The target is an HTH araC/xylS-type domain-containing protein.

Target sequence: MESGAFAAFEQIKSKLENAYMDHHRIEKMAEEYGISASYLRKLFLKYTGMGPKEYHMHIQNQQACRYLTFTDYPVREIAKLCGFYEEYHFSKMFKQLNGVSPTAYRSSQRTGE

Starting antibody Fv, with VH and VL each numbered sequentially: VH: QVQLQESGPGLVKPSETLSLTCTVSGFSVSRAPWHWVRQAPGKGLEWLGVISASGITEYNTPFTSRLTISVDTSKNQFSLKLSSVTAADTAVYYCARHDSATGLHWGQGTLVTVSS VL: EIVLTQSPDFQSVTPKEKVTITCRASQSVGKYLHWYQQKPDQSPKLLIKHATELMSGIPSRFSGSGSGTDFTLTINSLEAEDAATYYCQQSNTITRTFGQGTKLEIK

Here is the predicted structure of the unmutated complex.
């Protein structure tokens, strides 16, 4: 039988994936699902290799890559769609995670345009 | 000029897998995203999905369990597989090149009929 | 998923009349709404992108307006060659969606 903590972990992980654009208070989410924040972090490290805040940012980054590839939204709009208030902070995070700027990433996905 | 040509069987039996290939000429398949769209006879356009040059995919929600889009750079092709087909999957299937913003450069389409 | 609802589904129109087709989105798509024309046995043809931008080679009698959730395609002084089915399509999300289509016939 799965423990209730694992079920809570799965529900929180699903929420971070589906509502990636929202601000998430990880400690509050853990409390709402009946587990400690420290135990939640342990489960995230075990099953994803990263903590829940890092996991949320990883999902935001994956979605940013999809928007850059498949839409012509300006970078500032993509930043907002991924839950960032300012384009500068988004672009810095994106470059840190991907090694290239959002604009350079988009160009590499569409070299024939 | 870029040309897109859909190919595959025109008839597929129910419960089998529909397989189509889009052959691209005049443009490298590795340099743009590629789309599949279909249109049932007498009905509207239905977007199926897209694949990027790097293999990132996005599928329309009703198809996520049945649809696979892939790219073969050695043949300059991309393809569609739709599993467990029924008569509801009878349609003209279009491949399309992703164009700046929203313009799709469409192939001519190929009719696939799902029938016993 | 963003649902696009077109109106009307069908319209029979006398040449030279003004034709108006609407597209309503279930949630805002900003300016990322596009219009296609499809004639029988042909692939769709892009008429207008980003709600209002007329594509090169498209007659000036076609125009688009709107933003957010309510969009309109207008044909000022319909020509016989404009008999076709018209679709709106949104690109506000990675998943594209099309309206159900509006068929125009000539009386």
């Amino acid at each position: 039988m799965e423990s209730g903590a694992f079920a809570a972990f799965e529900q929180i992980k699903s929420k971070l994936e589906n509502a990636y654009m929202d601000h998430h208070r990880i400690e509050k989410m853990a409390e709402e699902y009946g587990i400690s924040a420290s135990y939640l972090r342990k489960l995230f490290l075990k099953y994803t290799g990263m903590g829940p805040k890092e996991y949320h940012m990883h999902i935001q980054n994956q979605q940013a890559c999809r928007y850059l590839t498949f839409t012509d939204y300006p970078v500032r709009e993509i930043a907002k769609l991924c839950g960032f208030y300012e384009e500068y902070h988004f672009s810095k995070m994106f470059k840190q995670l991907n090694g290239v700027s959002p604009t350079a990433y988009r160009s590499s996905q569409r070299t024939g345009e | 000029q870029v040309q897109l040509q859909e190919s595959g069987p025109g008839l597929v039996k129910p419960s089998e897998t529909l397989s189509l290939t889009c052959t691209v000429s005049g443009f490298s398949v590795s340099r743009a995203p590629w789309h599949w769209v279909r249109q049932a006879p007498g009905k509207g356009l239905e977007w199926l999905g897209v694949i990027s040059a790097s293999g990132i995919t996005e599928y329309n929600t009703p198809f996520t369990s049945r649809l696979t889009i892939s790219v073969d750079t050695s043949k300059n092709q991309f393809s569609l597989k739709l599993s467990s087909v029924t008569a509801a999957d009878t349609a003209v299937y279009y491949c399309a090149r992703h164009d700046s913003a929203t313009g799709l450069h469409w192939g001519q389409g190929t009719l696939v009929t799902v029938s016993s | 998923e963003i649902v696009l609802t077109q109106s009307p589904d069908f319209q029979s129109v006398t040449p030279k009349e003004k034709v108006t087709i609407t597209c309503r989105a279930s949630q805002s798509v900003g300016k990322y709404l596009h219009w296609y024309q499809q004639k029988p046995d042909q692939s769709p043809k892009l008429l207008i992108k980003h709600a209002t931008e007329l594509m090169s080679g498209i007659p000036s009698r076609f125009s688009g307006s709107g933003s957010g959730t309510d969009f309109t395609l207008t044909i000022n002084s319909l020509e016989a060659e404009d008999a076709a089915t018209y679709y709106c399509q949104q690109s506000n999300t990675i998943t594209r969606t099309f309206g159900q289509g509006t068929k125009l016939e000539i009386k």

All structures and outcomes here come from computation, and none has been measured in the laboratory.

## Mutant 1: VL Arg96

Problem: What happens if we change VL arginine 96 to methionine, in CDR-L3?

Solution: Predicted binding is about the same, so the starting design remains the incumbent, our best design so far. It cannot be placed reliably on the target, which leaves the role of Arg96 unknown. The uncharged Met96 finds no consistent partner on the target.

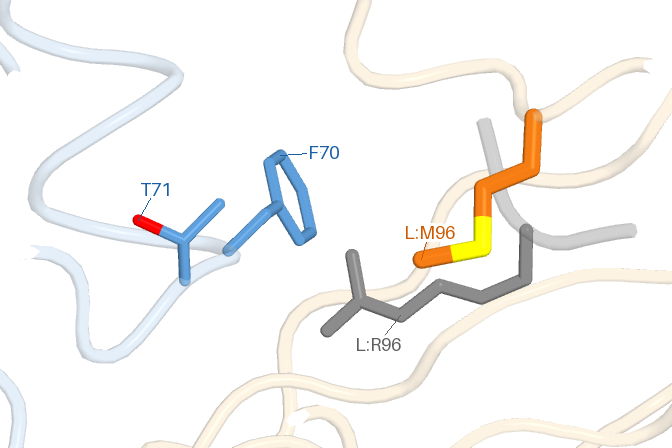
VL arginine 96 to methionine, with the old side chain in gray, the new one in orange, and target Phe70 and Thr71 in blue. Only one of the repeated predictions is pictured each time, with dashes for its possible hydrogen bonds; the text counts only contacts that most of the models share.

## Mutant 2: VH Ala101

Problem: Changing VH alanine 101 to lysine puts a long, positive side chain in CDR-H3. Does it matter?

Solution: The modelled interface is essentially unchanged, and the incumbent stays. Neither design settles into a dependable binding position, so there are no contacts to compare.

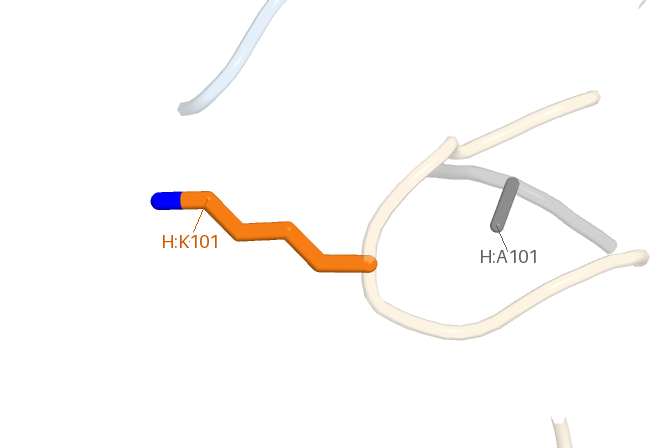
VH alanine 101 to lysine, with the old binder overlaid on the new pose and no target residue near enough to draw.

## Mutant 3: VH Ser52

Problem: What follows from removing a hydroxyl in CDR-H2, by changing VH serine 52 to alanine?

Solution: The mutant is a comparable predicted binder and is not kept. Ala52 rests against target Thr69 and Phe70, but the incumbent's uncertain placement hides what serine does there.

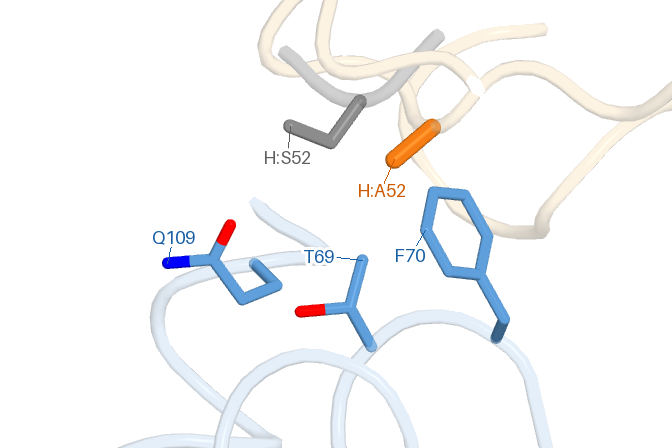
VH serine 52 to alanine, beside target Thr69, Phe70 and Gln109.

## Mutant 4: VH Val50

Problem: How does the design respond to VH valine 50 to leucine, one extra carbon in CDR-H2?

Solution: Predicted binding is weaker, and Val50 stays. Neither design has a trustworthy position on the target, so contacts cannot explain the result. Since both side chains are hydrophobic, size or shape is the likely issue.

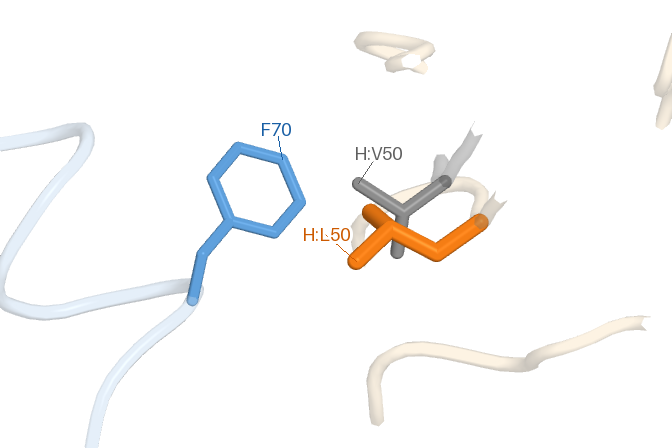
VH valine 50 to leucine, near target Phe70.

## Mutant 5: VH Ile56

Problem: VH isoleucine 56 to serine trades a bulky hydrophobic residue in CDR-H2 for a small polar one. Which way does the prediction go?

Solution: The modelled interface improves, and this mutant becomes the incumbent. With Ile56 the binder has no reliable placement, whereas Ser56 lies against target Phe70. The smaller side chain may let the loop settle beside that aromatic ring.

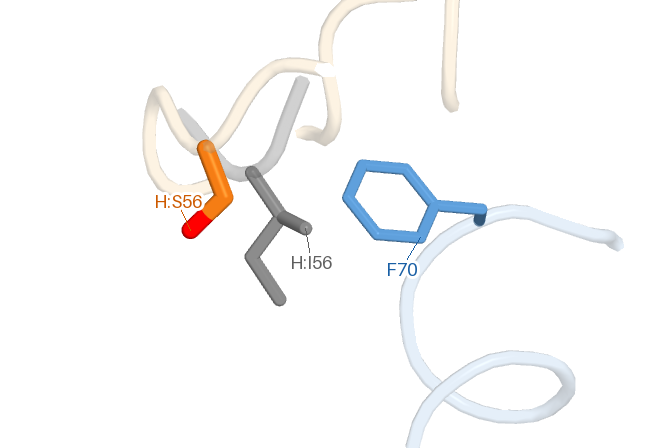
VH isoleucine 56 to serine, near target Phe70, with the old binder overlaid on the new pose.

## Mutant 6: VH Pro33

Problem: What would you expect from VH proline 33 to glutamine, in CDR-H1?

Solution: This is a poorer predicted binder, and we keep Pro33. Proline sits against target Phe70 and Thr71, while the glutamine mutant cannot be positioned with any certainty. Proline's compact ring probably supplies both a nonpolar surface and a restraint on the loop's backbone.

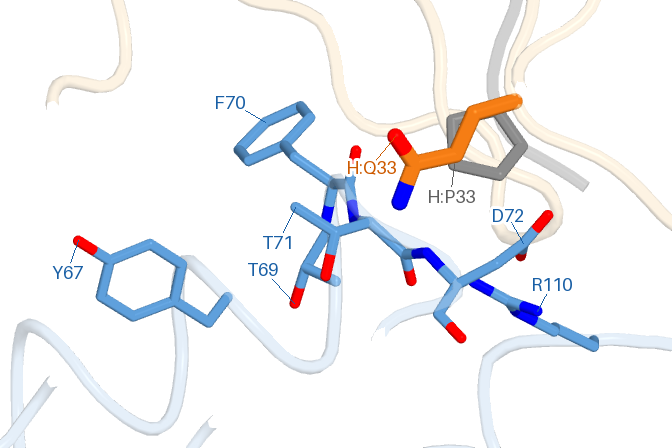
VH proline 33 to glutamine, overlaid on the incumbent's pose, with target residues including Phe70 and Thr71.

## Mutant 7: VH Leu104 and VL Ile94

Problem: Suppose we shorten two side chains, VH leucine 104 to alanine in CDR-H3 and VL isoleucine 94 to valine in CDR-L3. What results?

Solution: Predicted binding is stronger, and both substitutions enter the incumbent. VH position 104 has no lasting contact with the target before or after. VL Val94 touches target Arg66, Tyr67 and Phe70, just as isoleucine does. Elsewhere, VH Ser30 gains a hydrogen bond to target Thr111, and VH His98 loses contact with target Tyr73. This suggests a shift in how the binder sits, but neither substitution can be credited alone.

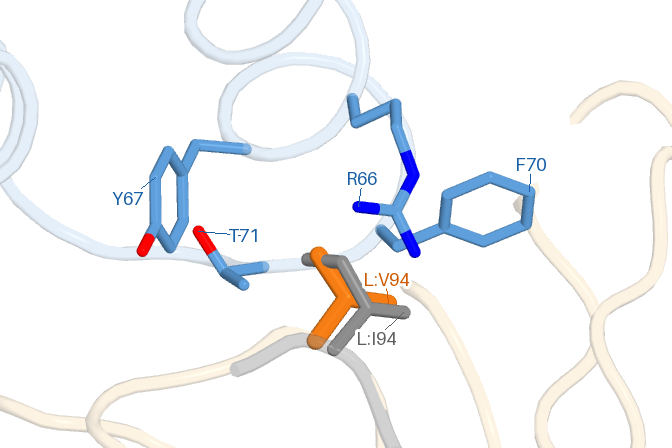
VL isoleucine 94 to valine, among target Arg66, Tyr67, Phe70 and Thr71.

## Mutant 8: VH Ala32 and VH Ser52

Problem: What do two aromatic rings do, introduced by VH alanine 32 to tyrosine in CDR-H1 and VH serine 52 to phenylalanine in CDR-H2?

Solution: The modelled interface deteriorates sharply, and neither is kept. In the incumbent, Ala32 grazes target Asp72 and Arg110, and Ser52 lies against target Thr69 and Phe70. The mutant has no well-defined binding position. Crowding is a plausible cause, though either ring or both could be responsible.

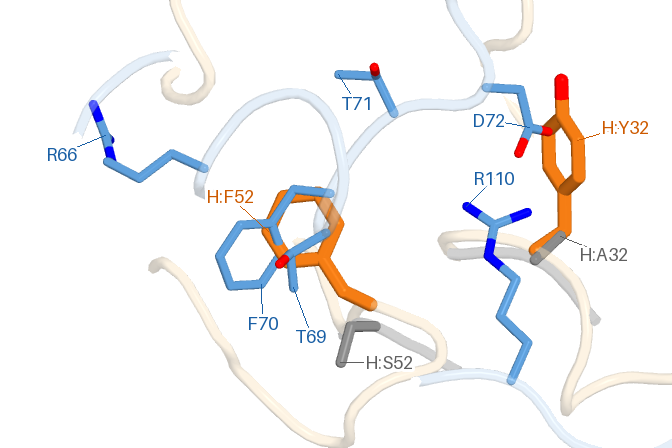
VH alanine 32 to tyrosine and serine 52 to phenylalanine, overlaid on the incumbent's pose near target Thr69, Phe70, Asp72 and Arg110.

## Mutant 9: VL Ser91

Problem: How does VL serine 91 to arginine, in CDR-L3, compare with the incumbent?

Solution: It gives a poorer predicted binder, so Ser91 stays. Serine hydrogen-bonds to target Tyr73 through both its backbone and its side chain, while arginine keeps only the backbone bond. The short hydroxyl apparently meets the tyrosine at a distance that the long arginine cannot match.

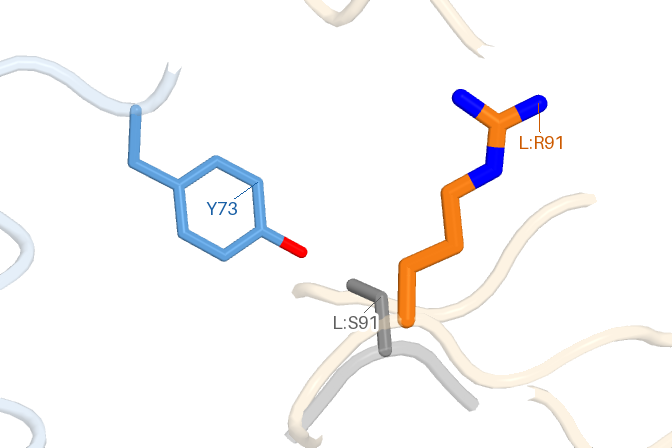
VL serine 91 to arginine, beside target Tyr73.

## Mutant 10: VH Ser30 and VL Tyr32

Problem: What if we combine VH serine 30 to tyrosine, in CDR-H1, with VL tyrosine 32 to threonine, in CDR-L1?

Solution: Predicted binding is far weaker, and the incumbent stands. VH Ser30 hydrogen-bonds to the backbone and side chain of target Thr111. VL Tyr32 hydrogen-bonds to target Glu77 and leans on target Leu81. The mutant's placement is unreliable. Tyrosine may be too bulky at the first site, or threonine too short at the second, but the pair does not separate these effects.

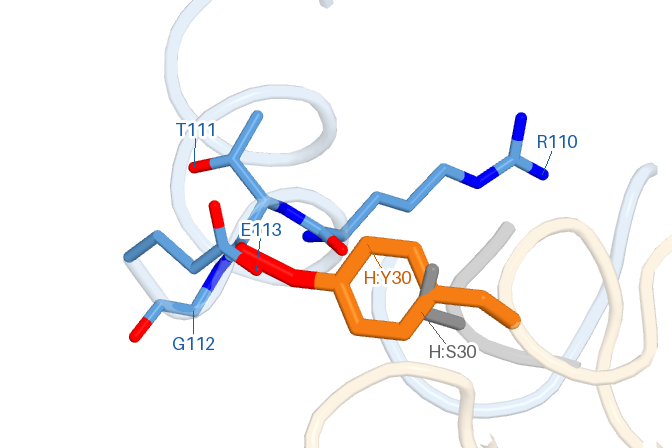
VH serine 30 to tyrosine, near target Arg110, Thr111, Gly112 and Glu113.

## Mutant 11: VH Pro33

Problem: VH proline 33 to valine keeps this CDR-H1 residue small and nonpolar but removes its ring. What is the effect?

Solution: The mutant is a much poorer predicted binder and is set aside. Pro33 rests on target Phe70, whereas valine leaves the binding position unresolved. As polar glutamine and nonpolar valine both fall short, proline's shape or backbone restraint probably matters beyond hydrophobicity alone.

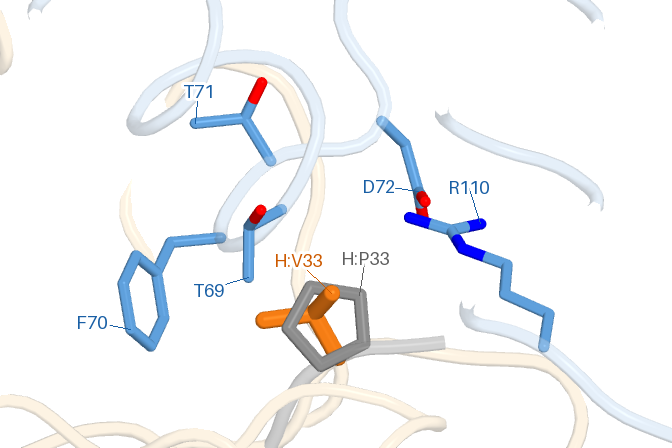
VH proline 33 to valine, overlaid on the incumbent's pose, with target residues including Phe70, Thr71 and Asp72.

## Mutant 12: VH Ala53

Problem: What comes of deleting one methyl group in CDR-H2, with VH alanine 53 to glycine?

Solution: The modelled interface improves greatly, giving a new incumbent. Ala53 presses on target Arg110, while Gly53 only brushes target Gln109 and Thr111.

Other contacts rearrange. VH Ser54 gains a hydrogen bond to the backbone of target Gln109, VH Glu58 comes against target Arg66, and the backbone of VH Ser100 bonds to target Asp72. In exchange, VH Ser30 loses its bond to the side chain of target Thr111, VH Arg31 its backbone bond to target Arg110, and VH Arg97 its salt bridge with target Asp72. Glycine's small size and backbone freedom plausibly allow a better overall fit.

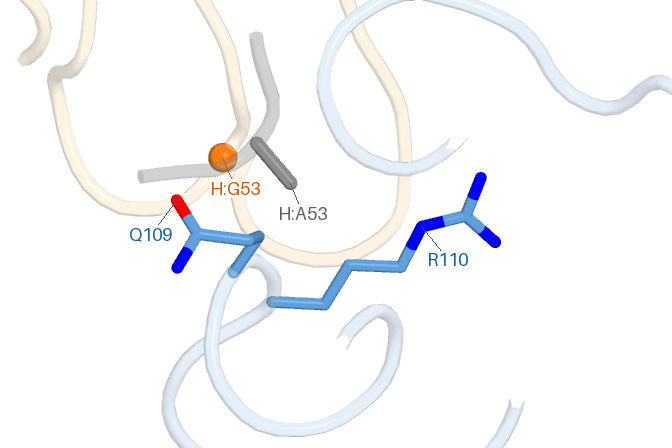
VH alanine 53 to glycine, beside target Gln109 and Arg110.

## Mutant 13: VL Thr93

Problem: What does a longer polar side chain do in CDR-L3, as in VL threonine 93 to glutamine?

Solution: Predicted binding holds about level, and Thr93 is retained. Threonine makes glancing contact with target Tyr67, and glutamine skims both that residue and target Tyr20. Such light contacts probably contribute little either way.

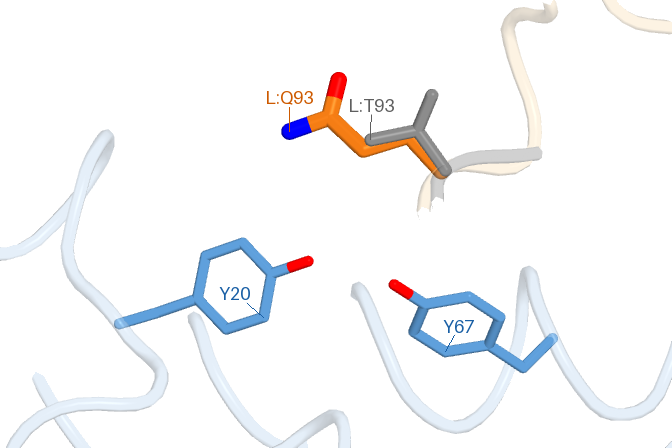
VL threonine 93 to glutamine, near target Tyr20 and Tyr67.

## Mutant 14: VH Glu58

Problem: VH glutamate 58 to isoleucine exchanges a charge in CDR-H2 for hydrophobic surface. How does the trade work out?

Solution: The modelled interface deteriorates, so Glu58 stays. Both residues lie against target Arg66 and Phe70, but only glutamate forms a salt bridge with the arginine. VH Ser56 also loses a hydrogen bond to target Gln109, while VH Arg31 regains its backbone bond to target Arg110. The missing charge pair is the likeliest cause of the decline.

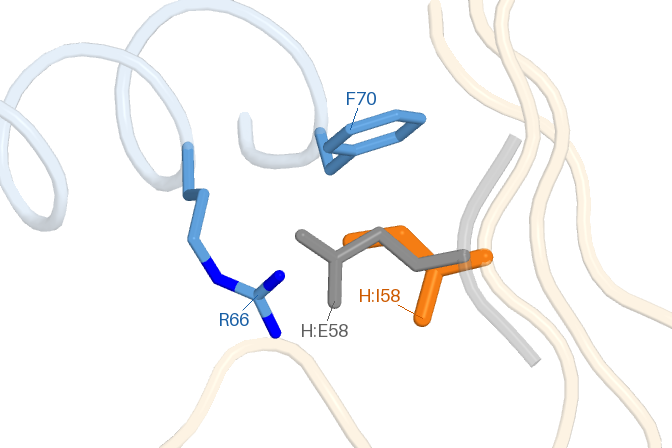
VH glutamate 58 to isoleucine, beside target Arg66 and Phe70.

## Mutant 15: VH Ala101

Problem: What about adding hydrophobic bulk to CDR-H3, with VH alanine 101 to leucine?

Solution: The mutant is a similar predicted binder, and the incumbent remains. Either residue only just reaches target Asp72. The bond from VH Ser56 to target Gln109 disappears here too, at no evident cost, which supports the salt bridge explanation for VH Glu58.

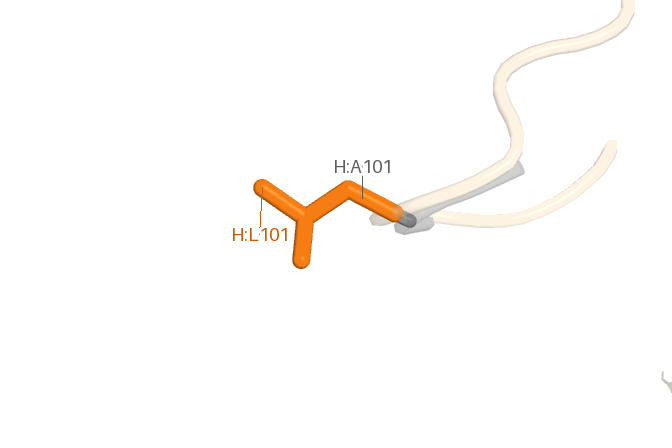
VH alanine 101 to leucine, with no target residue near enough to draw.

## The best design and what the target wants

Mutant 12 is the best overall, a far better predicted binder than the start, with a confidently modelled interface. It carries VH alanine 53 to glycine, VH isoleucine 56 to serine, VH leucine 104 to alanine and VL isoleucine 94 to valine.

Its sequence: VH: QVQLQESGPGLVKPSETLSLTCTVSGFSVSRAPWHWVRQAPGKGLEWLGVISGSGSTEYNTPFTSRLTISVDTSKNQFSLKLSSVTAADTAVYYCARHDSATGAHWGQGTLVTVSS VL: EIVLTQSPDFQSVTPKEKVTITCRASQSVGKYLHWYQQKPDQSPKLLIKHATELMSGIPSRFSGSGSGTDFTLTINSLEAEDAATYYCQQSNTVTRTFGQGTKLEIK

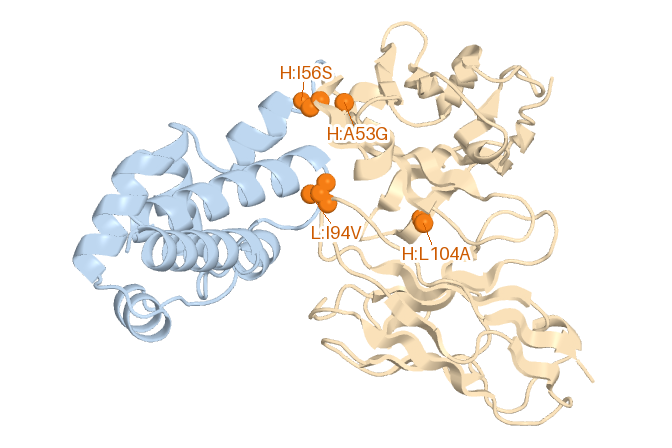
The final complex, with the target in pale blue, the binder in pale orange and the side chains that differ from the start as orange spheres.

The predictions favor compact residues around target Phe70, which is surrounded by VH Pro33, Val50, Ser52 and Ser56, along with VH Glu58 and VL Val94. They also favor glycine at VH 53, next to VH Ser54 and its hydrogen bonds to the backbone of target Gln109.

Around this center, the model favors matched polar partners. Acidic VH Glu58 pairs with target Arg66, and basic VL Lys31 with target Glu77. Small hydroxyl-bearing residues link VL Ser91 to target Tyr73, VH Ser100 to target Asp72, and VH Ser30 to the backbone of target Thr111. Aromatic VL Tyr32 covers target Tyr73 and Leu81 while bonding to target Glu77, and the backbone of VL Asn92 bonds to target Tyr67. VH Asp99 sits near the like charge of target Asp72, a possible repulsion that no mutant tests.

The substitutions tried at VH 101, VL 93 and VL 96 make little predicted difference. The predictions argue against replacing VH Pro33, removing the charge at VH 58, or enlarging VH 50, VH 53, VH 56 or VL 91. With less certainty about the individual positions, they also disfavor paired aromatic rings at VH 32 and 52, and tyrosine at VH 30 combined with threonine at VL 32.